Side-chain recognition between a helical minibinder and a Bacillota ATPase

The target was an ATPase from Bacillota, possibly a single domain of it, with the sequence: MGSGHLLLLLGRLEELIAKSPRFAGRVFLPYDEALEILKKIQVTLPSAVKAAEEILQKKERIIGEAKEEAERLLNRSNEEVQRILSEHHLTKLAQEKSNELKAQALSYAQQLEKDANLYVQEVLSRLEENLLEAIKVVHRAKEDYEPTKGREEADEENSEEE

The starting design was an 83-residue minibinder built from two helices: SELEKRLARLLKKRERLRKKADRYKEQLLKLRAKVRKKGELTPEDREEAFSTNQKNNETVVQYLETVEQKAAVLRAMVEEALS

The predicted pose of the binder on its target:
Amino acid sequence: MGSGHLLLLLGRLEELIAKSPRFAGRVFLPYDEALEILKKIQVTLPSAVKAAEEILQKKERIIGEAKEEAERLLNRSNEEVQRILSEHHLTKLAQEKSNELKAQALSYAQQLEKDANLYVQEVLSRLEENLLEAIKVVHRAKEDYEPTKGREEADEENSEEE
Amino acid sequence: SELEKRLARLLKKRERLRKKADRYKEQLLKLRAKVRKKGELTPEDREEAFSTNQKNNETVVQYLETVEQKAAVLRAMVEEALS
Repeated sequence: MGSGHLLLLLGRLEELIAKSPRFAGRVFLPYDEALEILKKIQVTLPSAVKAAEEILQKKERIIGEAKEEAERLLNRSNEEVQRILSEHHLTKLAQEKSNELKAQALSYAQQLEKDANLYVQEVLSRLEENLLEAIKVVHRAKEDYEPTKGREEADEENSEEE
Repeated sequence: SELEKRLARLLKKRERLRKKADRYKEQLLKLRAKVRKKGELTPEDREEAFSTNQKNNETVVQYLETVEQKAAVLRAMVEEALS
């Protein structure tokens, strides 16, 4: 999928930064290689978000279909119990017991859906945090190549005070 | 992949549970026919109807637990893709 590829690209950029020469608190990156990795990240990032969205939609569809199937199986059984009871003219107490069991199963189904949705939201939040951290690393690397930054444009070849 | 194999096994388990619920429906249909032929609903027949319905409900709970396990496999797939 695209997400594993994104993490590989981020690791390559981190390795490039780690291997690059350092002097006076600055890192000297190979410009073309760093830019190539950055462009690949920019192409890969939207597909990773899209893949996560597709998984979320698949999960929601599966849960929704299971809830509908569960309701069908419960209603089918309760209806047959009601037909059995009505042929003997039995009381609404038997109907109330059947309805109680149905409500318990439906309540469990609703709790399952809620818990699953909360977990997916947590996972997506962690993904967002990781991507934001990666963007910060990339942004700092781009700043070292920014030709319009500060006094360093004039001094980079001759002296380094930072 | 190993996660895809787990998902396939869970799909088979889900289908087995659905068929189990079908068998409980057939048991209730047979009980209804028995009661209709006798013209009366004995305490034993009433207990069988409630017991069979309870087993059906337990089967539906297991069906929903299987869906939760599928959701857990999907969570593992997302985490694997993020790493």

The site lay mostly along the target's helices. It mixed nonpolar residues, including Ile55, Leu73, Val81, Ile84 and Leu101, with charged ones such as Lys59, Arg76, Glu80 and Glu87. All structures and binding outcomes described here were computational predictions, and none was measured. Each mutation was ranked against the parent, meaning the best design up to that point.

In the first trial, p.Leu28Tyr, in the binder's first helix, ranked worse. Neither parent nor variant could be placed reliably on the target, so no contact explained the cost of the larger, aromatic side chain.

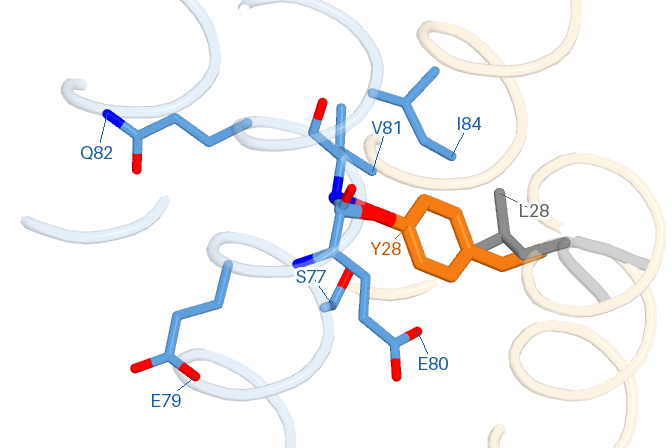
p.Leu28Tyr is shown near target Ser77, Glu80 and Val81, with the old binder laid onto the new pose, the old side chain gray, the new one orange and target residues blue. Each close-up shows one of several predicted models, with close polar atoms joined by dashes; the text goes by what most predictions agree on, which may be fewer bonds.

At the same position, p.Leu28Lys was also disfavored. A branched hydrocarbon gave way to a long, positively charged chain, but the binding mode remained too uncertain to interpret.

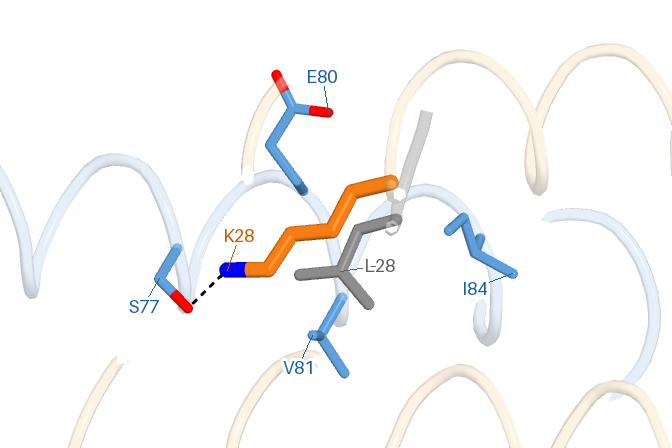
p.Leu28Lys is shown with target Ser77, Glu80, Val81 and Ile84.

One turn along, p.Arg32Glu was predicted to be deleterious. The mutation reversed a charge, although without a dependable model of the complex its partners could not be identified.

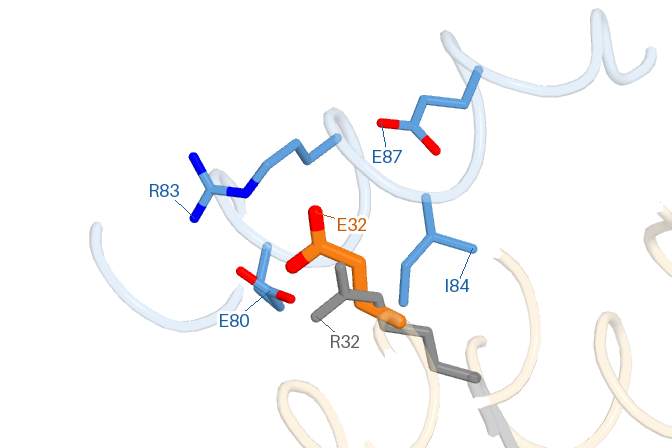
p.Arg32Glu appears with target Glu80, Arg83, Ile84 and Glu87.

The first-helix mutation p.Lys25Tyr ranked better, and this variant became the parent. The binder now adopted a defined position, with Tyr25 lying against target Arg76. An aromatic ring offers arginine a broad surface, whereas lysine carries a like charge, which may explain the gain.

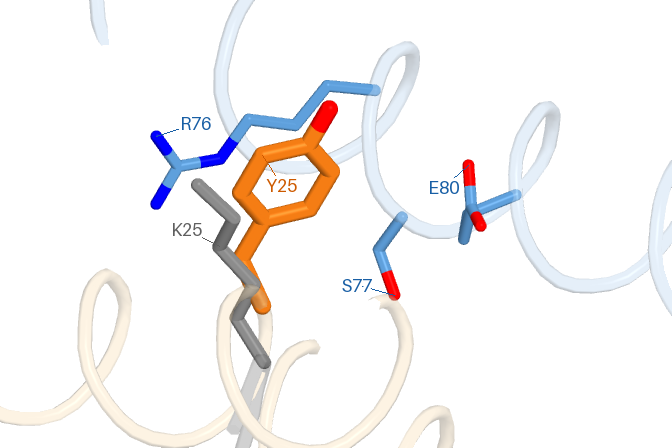
p.Lys25Tyr is shown beside target Arg76, Ser77 and Glu80.

Next, p.Tyr25Ile ranked worse. Isoleucine still touched target Arg76 and also reached Leu73 and Ser77, and new packing appeared elsewhere. However, Arg76 lost its salt bridge to binder Asp22 and its hydrogen bond to the backbone of binder Ala21. The ring may have held the arginine in place for these polar interactions.

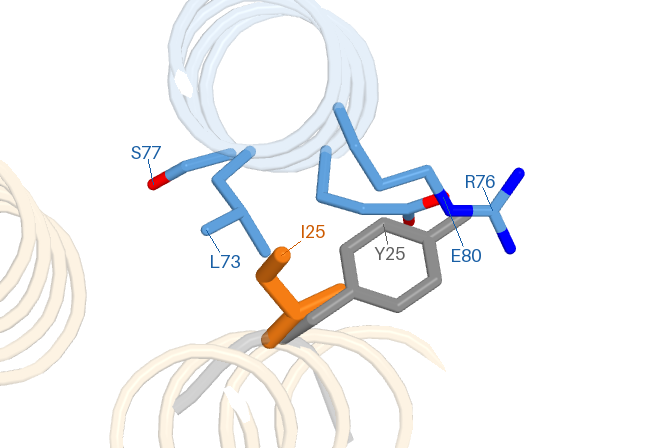
p.Tyr25Ile appears with target Leu73, Arg76, Ser77 and Glu80.

At the end of the second helix, p.Leu82Phe was predicted to be neutral and was not retained. Leucine had rested against target Ser3 and Leu127, with a backbone hydrogen bond to Ser3, whereas phenylalanine met Leu7, Ala48 and Ala52. Binder Ala81 also lost its bond to Ser3, while binder Leu64 and Leu74 gained packing, suggesting an even exchange.

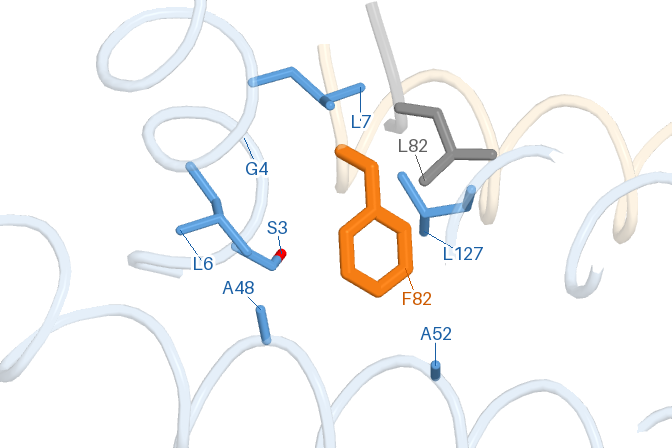
p.Leu82Phe is shown among target Ser3, Leu7, Ala48, Ala52 and Leu127.

Also in the second helix, p.Asn56Glu was disfavored by the calculation. Asparagine had hydrogen-bonded to the backbone of target Leu73 and leaned on Ser77. Glutamate gave up the backbone bond but formed a salt bridge with target Arg76 and a hydrogen bond to Ser77, while binder Ala21 lost contact with Leu73. A carboxylate cannot donate a hydrogen bond as an amide does, and the new interactions apparently did not compensate.

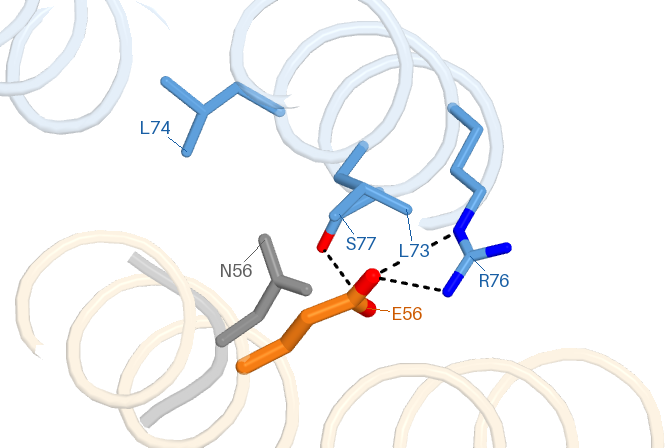
p.Asn56Glu appears with target Leu73, Leu74, Arg76 and Ser77.

With p.Leu28Asn the ranking was essentially unchanged, and the parent was kept. Leucine had covered target Ser77, Glu80 and Val81, while asparagine touched Ile84 instead. A polar residue of similar size thus seemed acceptable here.

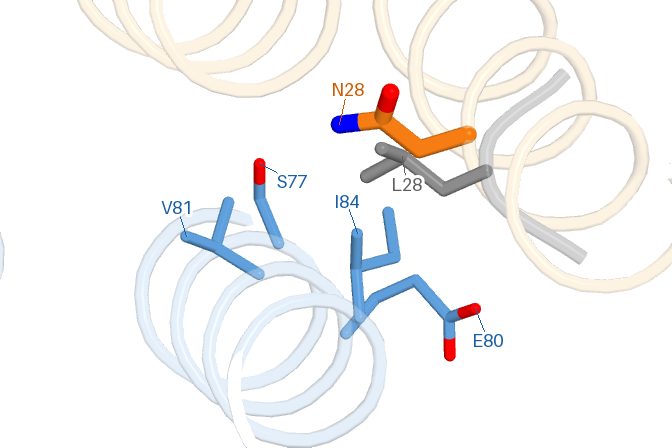
p.Leu28Asn is shown with target Ser77, Glu80, Val81 and Ile84.

The mutation p.Arg32Phe ranked worse. Arginine had formed a salt bridge with target Glu80 while lying against Arg83 and Ile84. Phenylalanine preserved the latter contacts and reached Glu87, but could not pair with a charge. Together with the earlier glutamate result, this suggested that the position benefited from a positive side chain.

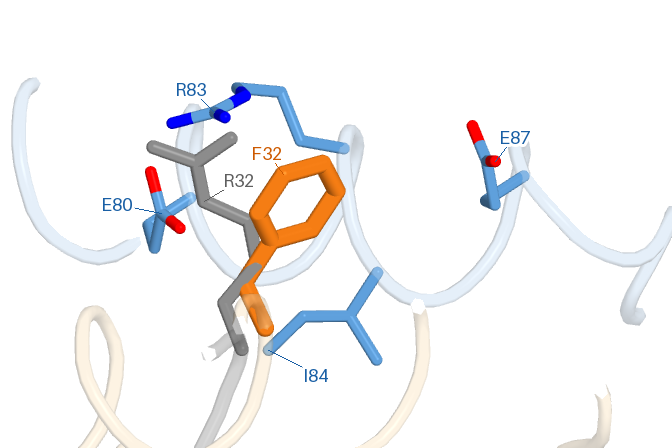
p.Arg32Phe appears beside target Glu80, Arg83, Ile84 and Glu87.

Tried again, now on the Tyr25 parent, p.Leu28Tyr was predicted to be deleterious. Tyrosine kept leucine's contacts with target Ser77, Glu80 and Val81 and added a hydrogen bond to Ser77. Nearby, Glu80 lost contact with binder Leu29 and gained it with binder Tyr25. The bulky ring may have disturbed its neighbors, although the contacts gave no clear cause.

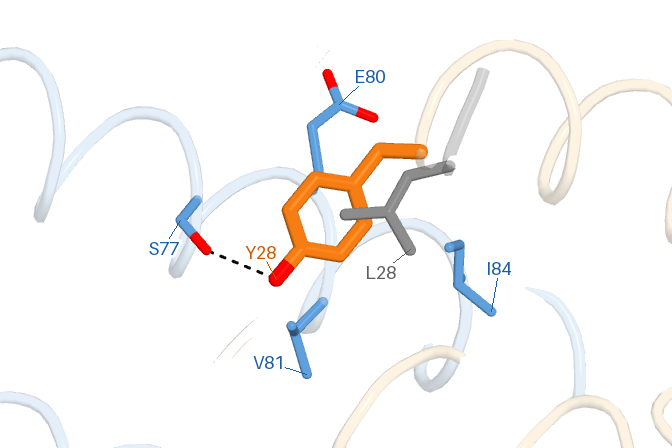
p.Leu28Tyr is shown with target Ser77, Glu80, Val81 and Ile84.

Early in the first helix, p.Leu11Glu was favored by the calculation and was carried forward. Neither residue made lasting contact with the target, so the interface did not explain the result. Glutamate may simply have suited this lysine- and arginine-rich stretch of the binder better.

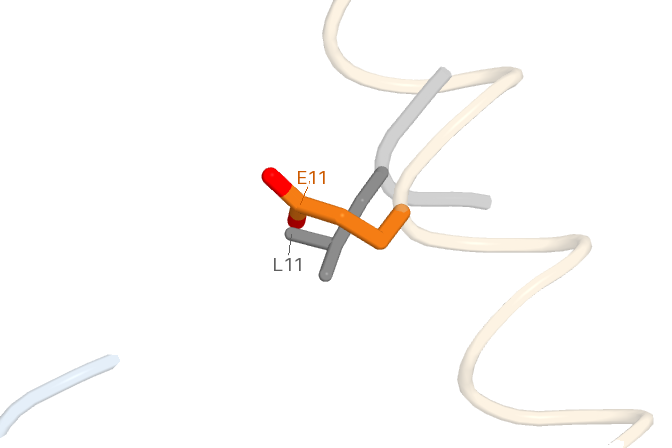
p.Leu11Glu is shown with no target residue close enough to be drawn.

In the second helix, p.Arg75Asp was predicted to be beneficial and joined Glu11 and Tyr25 in the parent. Both side chains lay against target Tyr119, but aspartate also formed a salt bridge with target Lys59. Replacing a like charge with a complementary one near that lysine was the likely source of the gain.

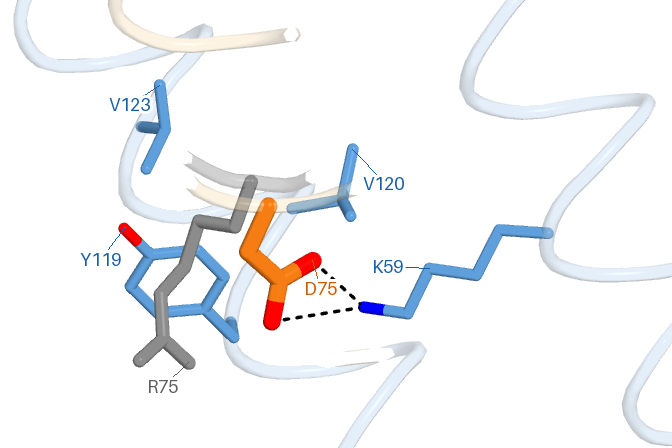
p.Arg75Asp appears with target Lys59, Tyr119, Val120 and Val123.

Back in the first helix, p.Leu31His ranked about level with the parent and was set aside. Histidine touched target Ile84 as leucine had, suggesting that this contact did not require a purely nonpolar partner.

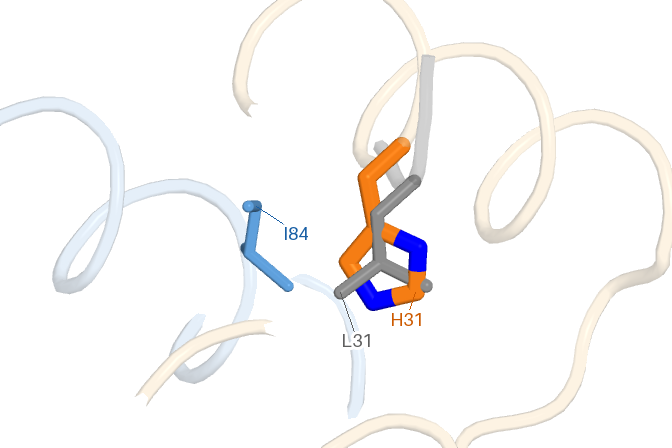
p.Leu31His is shown beside target Ile84.

The second-helix mutation p.Asn57His made no appreciable difference to the ranking, and asparagine stayed. It had contacted target Leu74 and Leu101, whereas histidine kept only Leu74. The contact with Leu101 therefore appeared dispensable at this position.

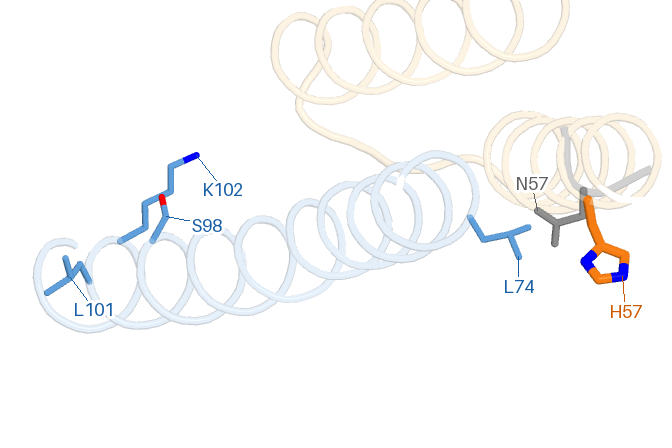
p.Asn57His appears with target Leu74, Ser98, Leu101 and Lys102.

In the same helix, p.Phe50Val was predicted to be neutral and was not adopted. The ring had nestled against target Val81, Leu85 and Ala94, while the shorter valine made no persistent contact. The backbone hydrogen bond from binder Ala81 to target Ser3 also disappeared. The contacts did not explain why these losses cost so little.

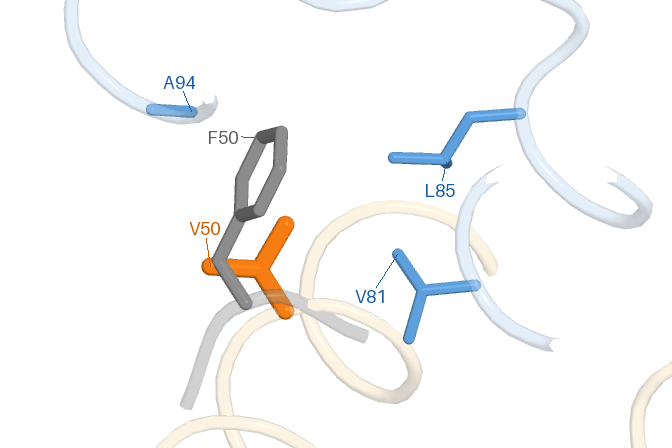
p.Phe50Val is shown with target Val81, Leu85 and Ala94.

The mutation p.Leu31Ile was neither favored nor disfavored by the calculation, so the parent stood. The isomeric side chain preserved the contact with target Ile84, and far away binder Ser83 gained packing against target Leu7 without evident benefit.

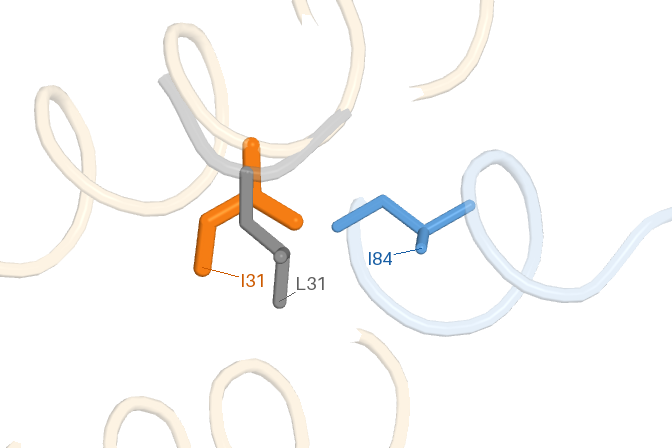
p.Leu31Ile appears beside target Ile84.

Shortening that side chain with p.Leu31Val likewise left the ranking about the same. Valine still reached target Ile84, although binder Leu28 no longer did, and binder Ser83 again settled against target Leu7. Position 31 seemed tolerant of differences in both shape and polarity.

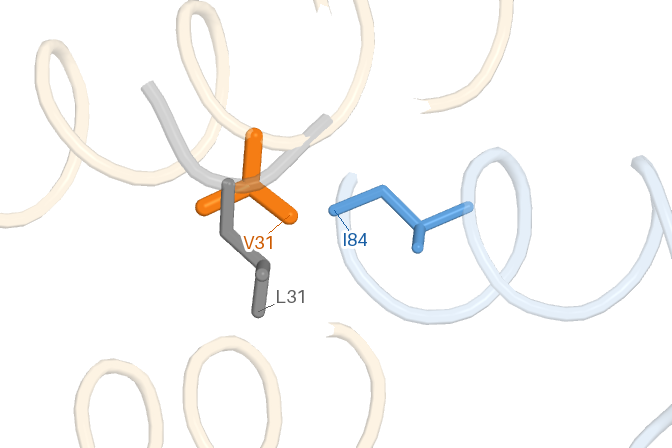
p.Leu31Val is shown next to target Ile84.

The best design in the series carried p.Leu11Glu + p.Lys25Tyr + p.Arg75Asp. It ranked far better than the starting design, and its interface was predicted with confidence. Its sequence was: SELEKRLARLEKKRERLRKKADRYYEQLLKLRAKVRKKGELTPEDREEAFSTNQKNNETVVQYLETVEQKAAVLDAMVEEALS

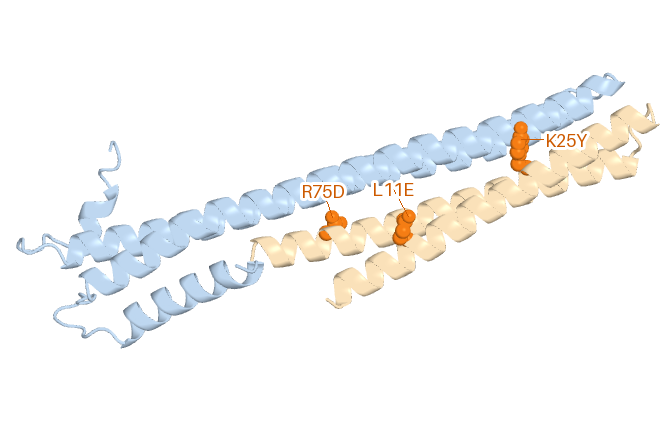
The whole complex is shown with the target pale blue, the binder pale orange and the side chains from p.Leu11Glu + p.Lys25Tyr + p.Arg75Asp as orange spheres.

In this model, binder Val60, Leu64, Val67, Leu74 and Val78 formed a nonpolar stripe along the target helix from Ile55 to Leu74, although no trial tested them. Among the binder positions tested, the predictions favored an aromatic tyrosine at 25 against target Arg76, a positive residue at 32 near target Glu80 and Glu87, an amide at 56 bonded to the backbone of target Leu73, and an acidic residue at 75 facing target Lys59. Away from the interface, they preferred glutamate to leucine at 11.

Binder positions 31, 50, 57 and 82 tolerated the replacements tried, and position 28 did best with a medium-sized residue such as leucine or asparagine. The predictions argued against tyrosine or lysine at 28, lysine or isoleucine at 25, loss of the positive charge at 32, and glutamate at 56, even where such a change brought new contacts.